# Editing a minibinder against a NOT2/NOT3/NOT5 C-terminal domain protein

The target was a NOT2/NOT3/NOT5 C-terminal domain-containing protein from Pancrustacea.

Target sequence: MFSNQLFRLVVKIELIGEAYCDGDNNGHETLLLVLAHMQQLPHSDTVEFFQRLSPETLFFVFYYMEGTKAQYLAAKALKKQSWRFHTKYMMWFQRHEEPKIINEEFEQGTYIYFDYEKWGQRKKEGFTFEYKYLEDRDLN

Starting binder: SPNESASKFLRKLGEIFANAEDIDPNAALKELKKEVKSVPDPKLRAIMLDTFDDFADTFKDVFGIDDDDDDDQ

In silico complex, binder last:
């Protein structure tokens, strides 16, 4: 079942995207329809297609296709590649190594994150990732 | 604006793959790549070119299309 809470970025979009053929969002909805059509092709899954894309491509879609199902598909693919979304920084993080500290409230260690302002992957040592900022809901 | 250029590019890319049964996707991809090469912002241009290649390669891999003769470096 799809959870919309990962997508607080997408929630404002999901309110619009409920009617894919509404006409008010044709530009963004066209790409969504294309990707949904690709899902019907032999031996392919729309999520599986997105999982074959590079993380840099997925980040580009995620940040520039705001308000679209393509953004959600990119997010779902990034999660399957072990990226996690931090809702305070609005950036994707991935463990660089096993965290030094893990408990029920946070983990701490070295992470790779994608900096959408500088448009590049960065490393952050000694970072505390608090789970209250973890977007961990499933996407459908 | 940069956001509109990115969204327009991604929409065109998706339309090419959606219409691959009705059009020659290789010809349409060549035209889109020429548009991207003329984007003045070099950072955005590089991102778009990388995205273009990634989508095109993935599409060819999924659908078994290997012929990409637009290699005019």

All structures and binding outcomes here were computed, and none was measured in an experiment.

## Helix 1 and the far end of helix 3

Round 1 made the edit A6S in the binder's helix 1, and predicted binding was reduced. A6 had rested against the aromatic rings of target F60 and Y64. Serine held no steady contact, and the binder settled in a different pose. The site probably suited a small, nonpolar side chain. The starting design remained the parent sequence.

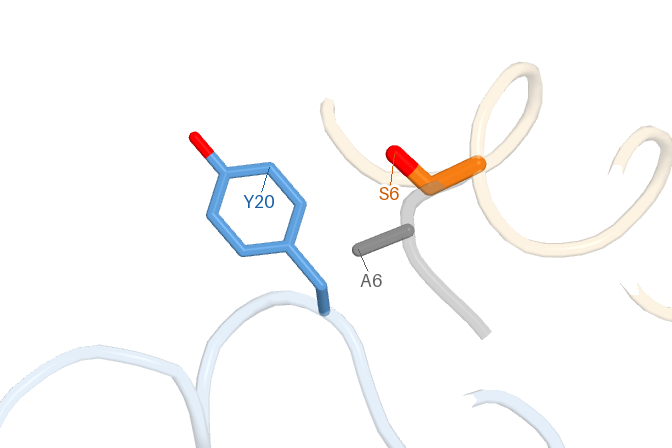
A6S near target Y20, with the old binder laid onto the new pose; close-ups show the old side chain in gray, the new one in orange and target residues in blue. The close-ups each come from a single predicted structure, whose polar contacts are dashed; only those that persist from model to model count as bonds in the text.

In round 2, F63W in binder helix 3 was predicted to be tolerated, with no clear gain. Phenylalanine had touched target M38 and L41, whereas tryptophan touched target H37 and M38. The larger ring seemed to trade one neighbor for another, and the parent sequence kept F63.

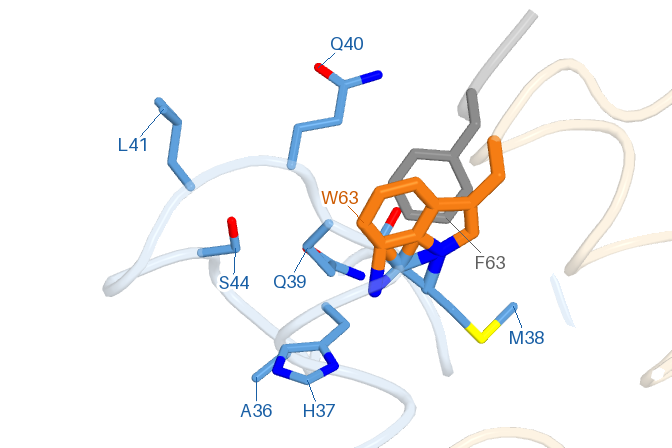
F63W with target H37, M38 and L41.

Round 3 tested A18Y in helix 1, which left predicted binding essentially unchanged. Alanine had packed against target V34, but tyrosine found no lasting partner, and binder K43 stopped packing against target W119. Neither contact appeared decisive, and the edit was not carried forward.

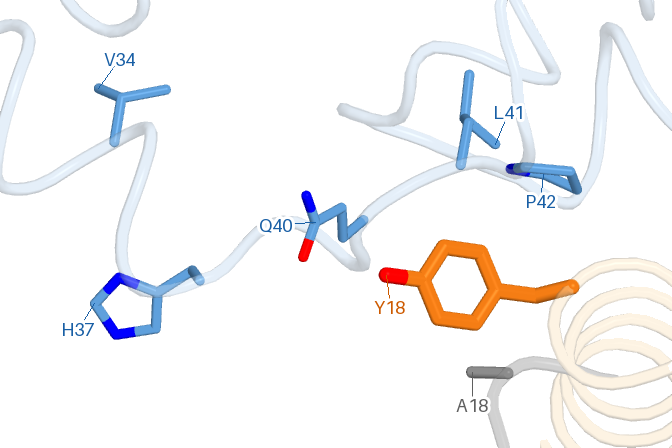
A18Y with target V34, H37 and L41.

## Side chains facing target F60, T57 and F49

I47Y, in round 4, gave a large predicted loss. I47 in binder helix 3 had nestled against target F60 and W119, and with tyrosine there the complex could not be modelled with confidence. A compact aliphatic side chain probably fitted against these rings in a way that a long, rigid phenol could not.

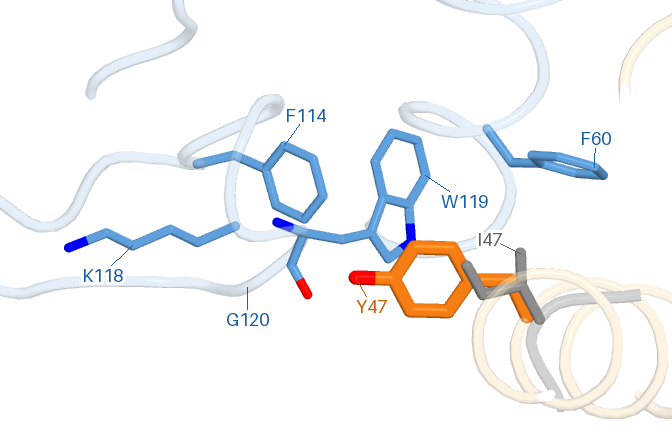
I47Y laid onto the parent's pose, with target F60, K118 and W119.

Round 5 returned to binder position 6 with A6T, which was predicted to be damaging. Alanine's contacts with target F60 and Y64 gave way to an uncertain pose. Like serine, threonine added both volume and a hydroxyl, and either might have been unwelcome so close to the rings.

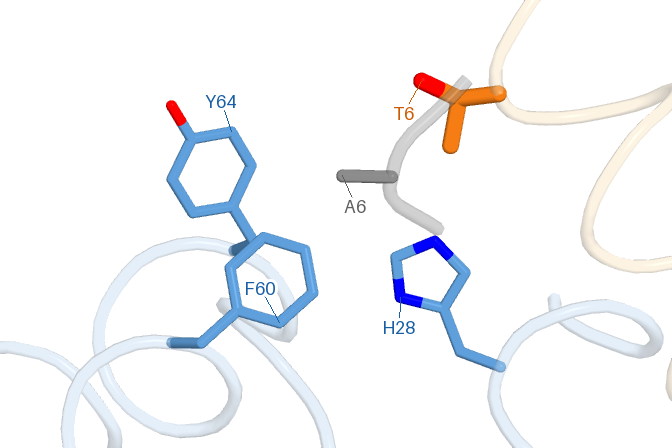
A6T laid onto the parent's pose, with target H28, F60 and Y64.

The D54Q variant of round 6 was expected to be a weaker binder. D54 in helix 3 had packed against target L53 and T57 and formed hydrogen bonds to the backbone of target S54 and the side chains of S54 and T57. No reliable pose emerged with glutamine. Although polar, it is longer and uncharged, so it probably could not reproduce the carboxylate's geometry.

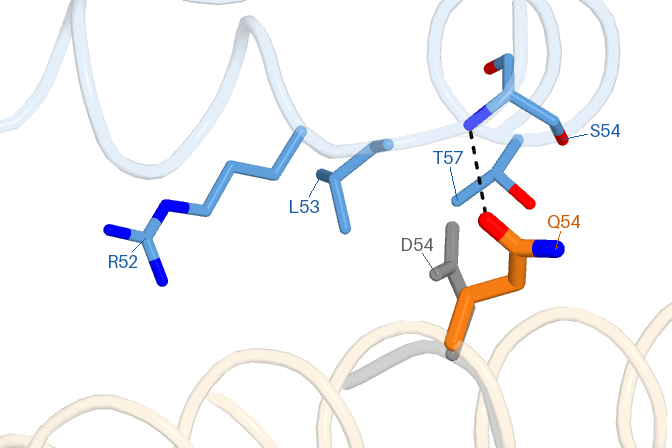
D54Q with target R52, L53, S54 and T57.

With T58Y, in round 7, the design was predicted to bind more weakly. T58, a helical turn beyond D54, had sat against target F49, R52 and L53. The variant's placement was uncertain, suggesting that this spot was shaped for something closer to threonine's size.

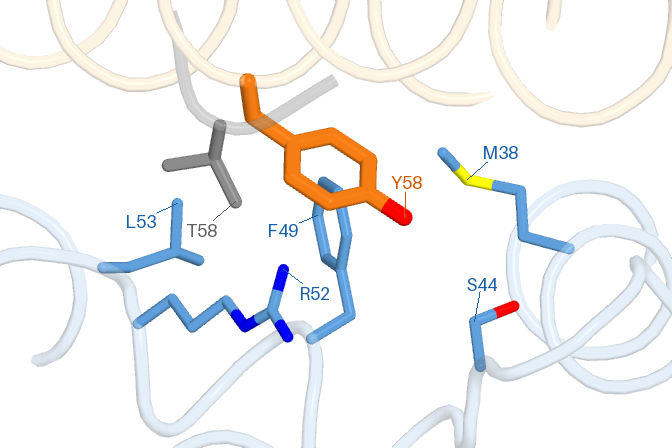
T58Y laid onto the parent's pose, with target F49, R52 and L53.

Round 8 tried D54V, and the result was a predicted loss. Valine cannot make aspartate's side-chain hydrogen bonds to target S54 and T57. The binder took a different pose, in which V54 lay against target R8, L9 and K12. The move suggested that the polar contacts had helped to fix where the binder sat.

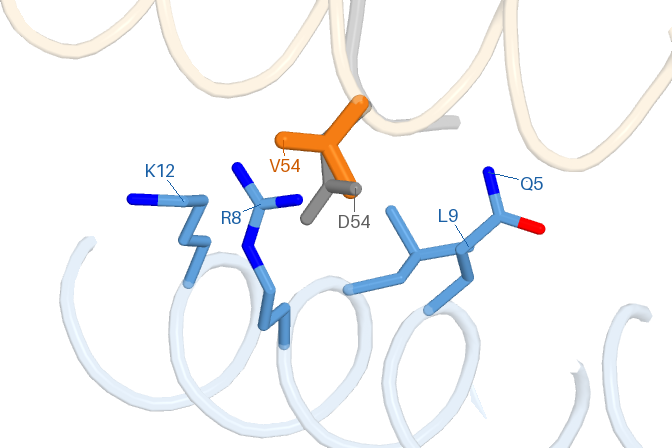
D54V with target R8, L9 and K12, the old binder laid onto the new pose.

In round 9, L10A reduced predicted binding. L10 had reached from binder helix 1 to a hydrophobic patch made of target F60, V61 and M65. The alanine variant had no well-defined pose, probably because a methyl group left much of that patch uncovered.

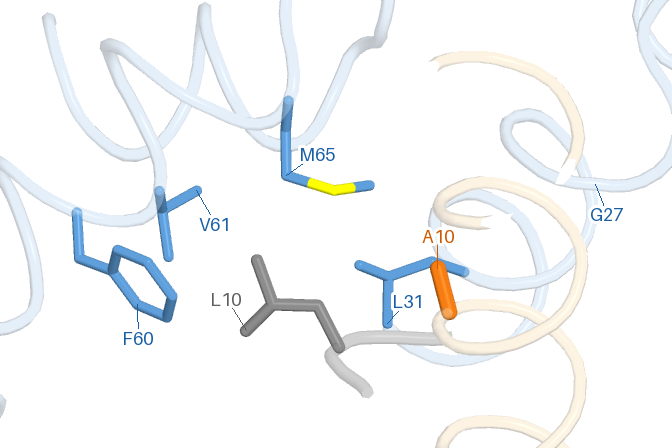
L10A laid onto the parent's pose, with target F60, V61 and M65.

F59I was predicted to be damaging in round 10. The ring of binder F59 had lain against target M38 and F49, and with isoleucine the binder could not be placed reliably. Hydrophobicity alone seemed insufficient, as isoleucine lacks the reach and flat face of phenylalanine. The starting design was still the parent sequence.

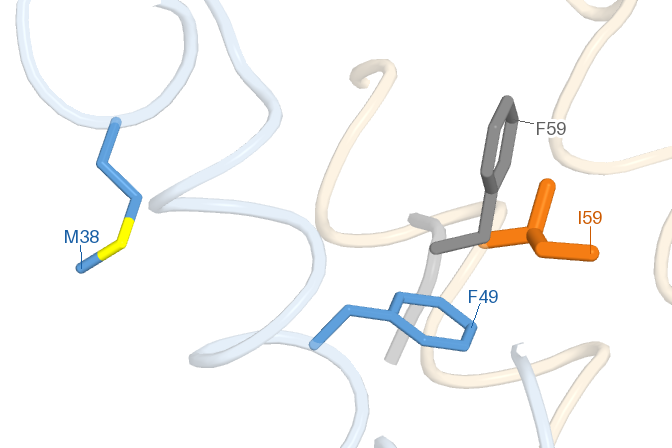
F59I with target M38 and F49.

## The start of helix 1 and the middle of helix 3

Round 11 introduced N3S near the binder's N-terminus, and predicted binding was improved. Asparagine and serine each only grazed target Y64. Elsewhere, binder A18 gained a contact with target L33, while binder F59 lost its contact with target M38. These small changes did not explain the gain. The N3S variant became the parent sequence.

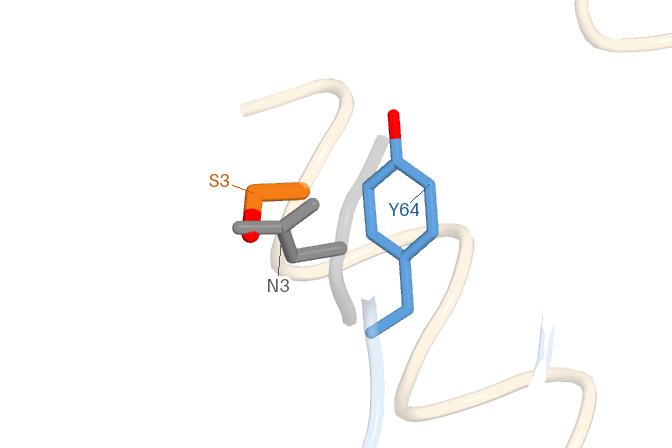
N3S with target Y64.

In round 12, T58I was expected to make a much weaker binder than this new parent. Threonine's packing against target F49, R52 and L53 was replaced by an unresolved pose. Both isoleucine and tyrosine are larger than threonine, so crowding was a plausible shared cause, though the loss of threonine's well-placed hydroxyl might also have mattered.

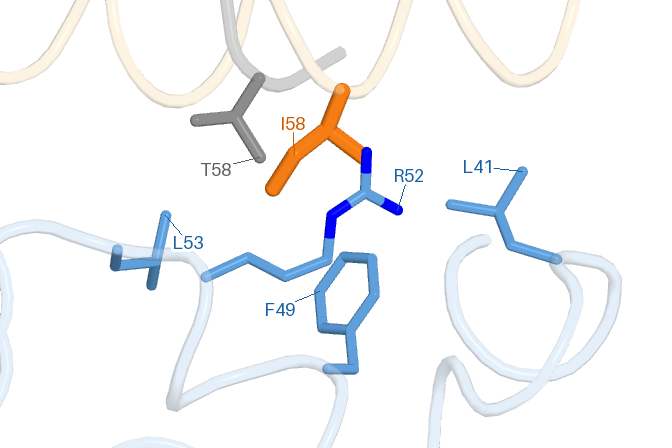
T58I with target F49, R52 and L53.

D54Y, the edit in round 13, produced a large predicted loss. Aspartate had hydrogen-bonded to target S54 and T57, whereas the tyrosine variant could not be positioned with confidence. Tyrosine has a hydroxyl, but it probably lay too far from the backbone to serve the same partners.

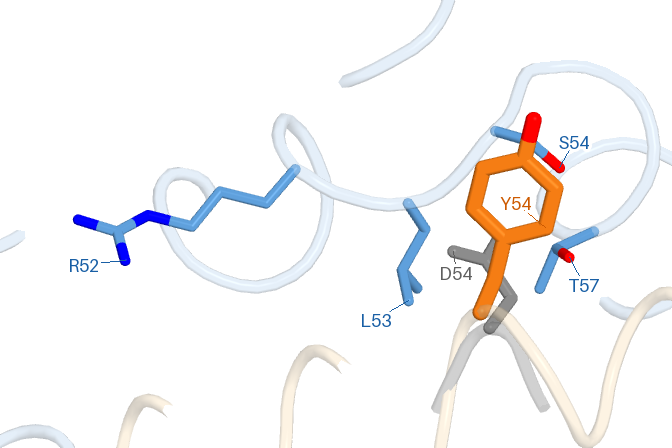
D54Y laid onto the parent's pose, with target L53, S54 and T57.

Round 14 examined D54L, and predicted binding was sharply reduced. Leucine resembles aspartate in its branching but offers no hydrogen-bond acceptor to target S54 or T57, and no dependable pose was found. This suggested that the site needed aspartate's chemistry as well as its shape.

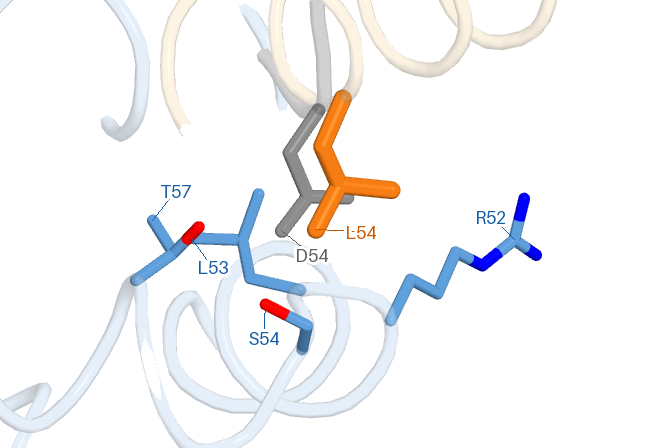
D54L laid onto the parent's pose, with target L53, S54 and T57.

The A6M variant of round 15 was predicted to bind far more weakly. Alanine's fit against target F60 and Y64 again gave way to an uncertain placement. Because methionine is nonpolar, polarity alone could not account for the losses at this position. Serine, threonine and methionine are all larger than alanine, which pointed to a lack of room.

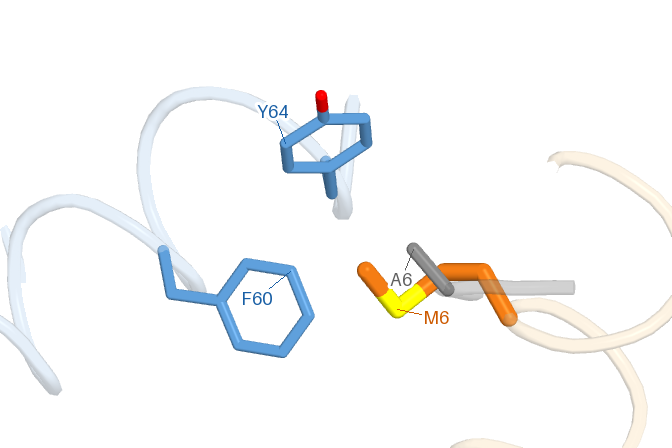
A6M laid onto the parent's pose, with target F60 and Y64.

## Around target M38, T57 and M65

In round 16, F63Y was predicted to be advantageous. In the parent sequence, F63 had packed against target H37 and M38. Tyrosine made no persistent contact, and binder F55 also lost a contact with target L31, so the contacts left the gain unexplained. The edit was carried forward, giving a parent sequence with N3S and F63Y.

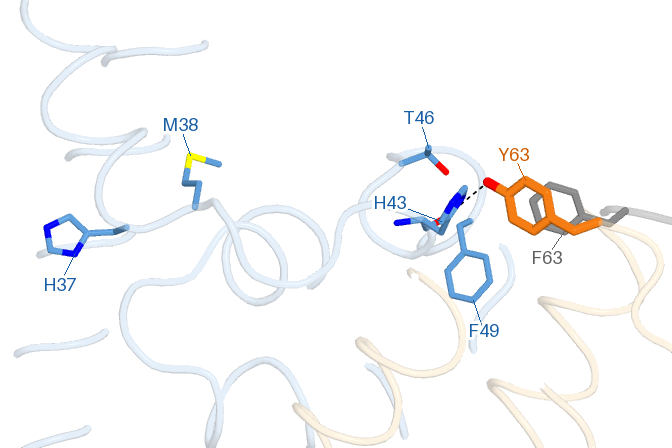
F63Y with target H37, M38 and H43.

S7Y, in round 17, left predicted binding about the same. S7 in binder helix 1 had formed a hydrogen bond to the backbone of target Y64, while tyrosine packed against target M65. The new packing may have offset the lost bond. The parent sequence retained serine.

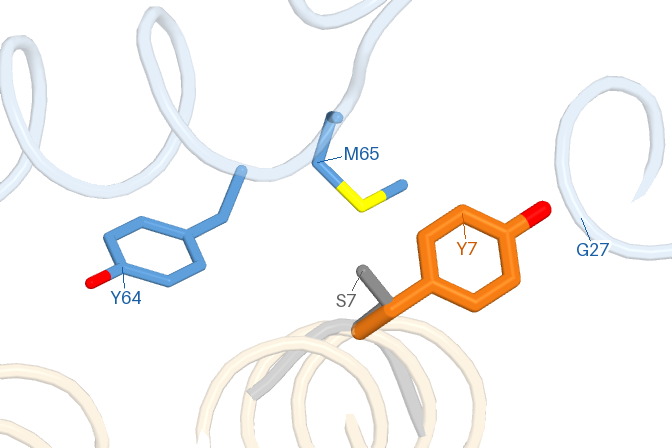
S7Y with target Y64 and M65, the old binder laid onto the new pose.

Round 18 made the edit D54I, which was predicted to be severely damaging. Isoleucine could not supply the hydrogen bonds to target S54 and T57, and the pose was unreliable. Polar, aromatic and aliphatic replacements had all brought predicted losses here, consistent with a specific need for a short carboxylate.

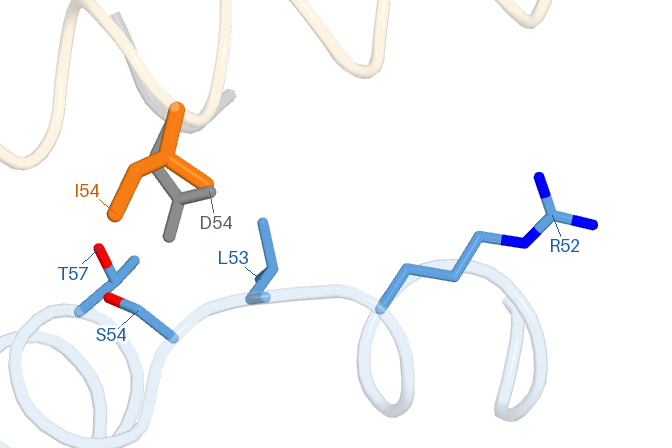
D54I laid onto the parent's pose, with target L53, S54 and T57.

In round 19, G14Y gave a large predicted gain. Glycine, in binder helix 1, had made no steady contact with the target. Tyrosine packed against target D45, F50, M65 and A70 and formed a hydrogen bond to D45. The pose shifted, with the backbone of binder F17 gaining a hydrogen bond to target S44 and binder F55 reaching target F50. The ring probably filled unused, largely hydrophobic space while its hydroxyl found a polar partner, and replacing glycine may also have steadied the helix. The edit was kept.

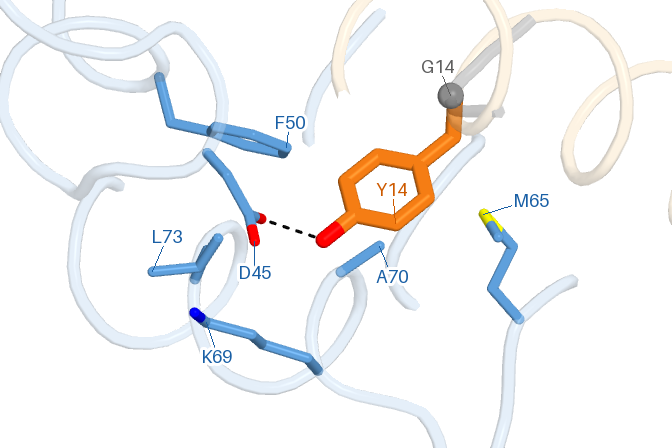
G14Y with target D45, F50, M65 and A70, the old binder laid onto the new pose.

## The whole interface

The best design carried N3S, G14Y and F63Y. It was predicted to bind far more tightly than the starting design, and its interface was modelled with confidence.

Final binder: SPSESASKFLRKLYEIFANAEDIDPNAALKELKKEVKSVPDPKLRAIMLDTFDDFADTFKDVYGIDDDDDDDQ

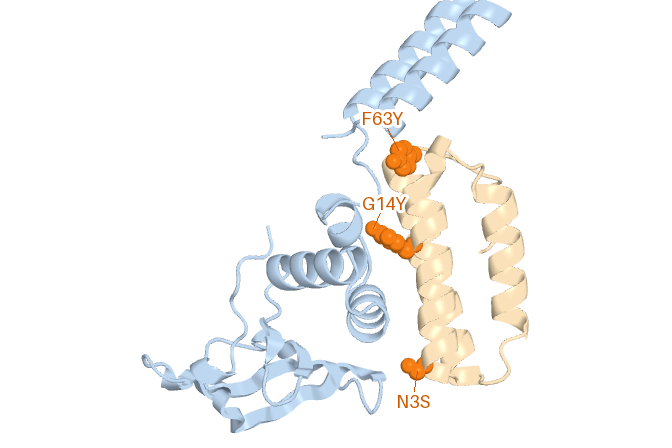
The final complex, with the target in pale blue, the binder in pale orange and the side chains that differ from the start as orange spheres.

The predictions favored a binder that laid helices 1 and 3 over the target's hydrophobic surface around F49, F50, F60, V61 and M65. On helix 1, they favored alanine at position 6 against target F60 and Y64, leucine at 10 over target F60, V61 and M65, and tyrosine at 14, packed against target F50, M65 and A70 and hydrogen-bonded to D45. Serine was preferred to asparagine at 3 for unclear reasons, and positions 7 and 18 tolerated tyrosine without benefit.

On helix 3, they favored a compact aliphatic side chain at 47 against target F60 and W119, aspartate at 54 to hydrogen-bond with target S54 and T57, threonine at 58, and phenylalanine at 59 against target F49. Binder F9, T51, F55 and V62 also packed into the interface but were never varied. Tyrosine was the preferred ring at 63, where in the final complex it touched target L41 and hydrogen-bonded to the backbone of target P42.

The predictions argued against enlarging binder positions 6, 47 or 58, trimming L10, giving up the ring of F59, or replacing D54. Added bulk was favored where it appeared to fill open space and meet a polar partner, as tyrosine did at position 14.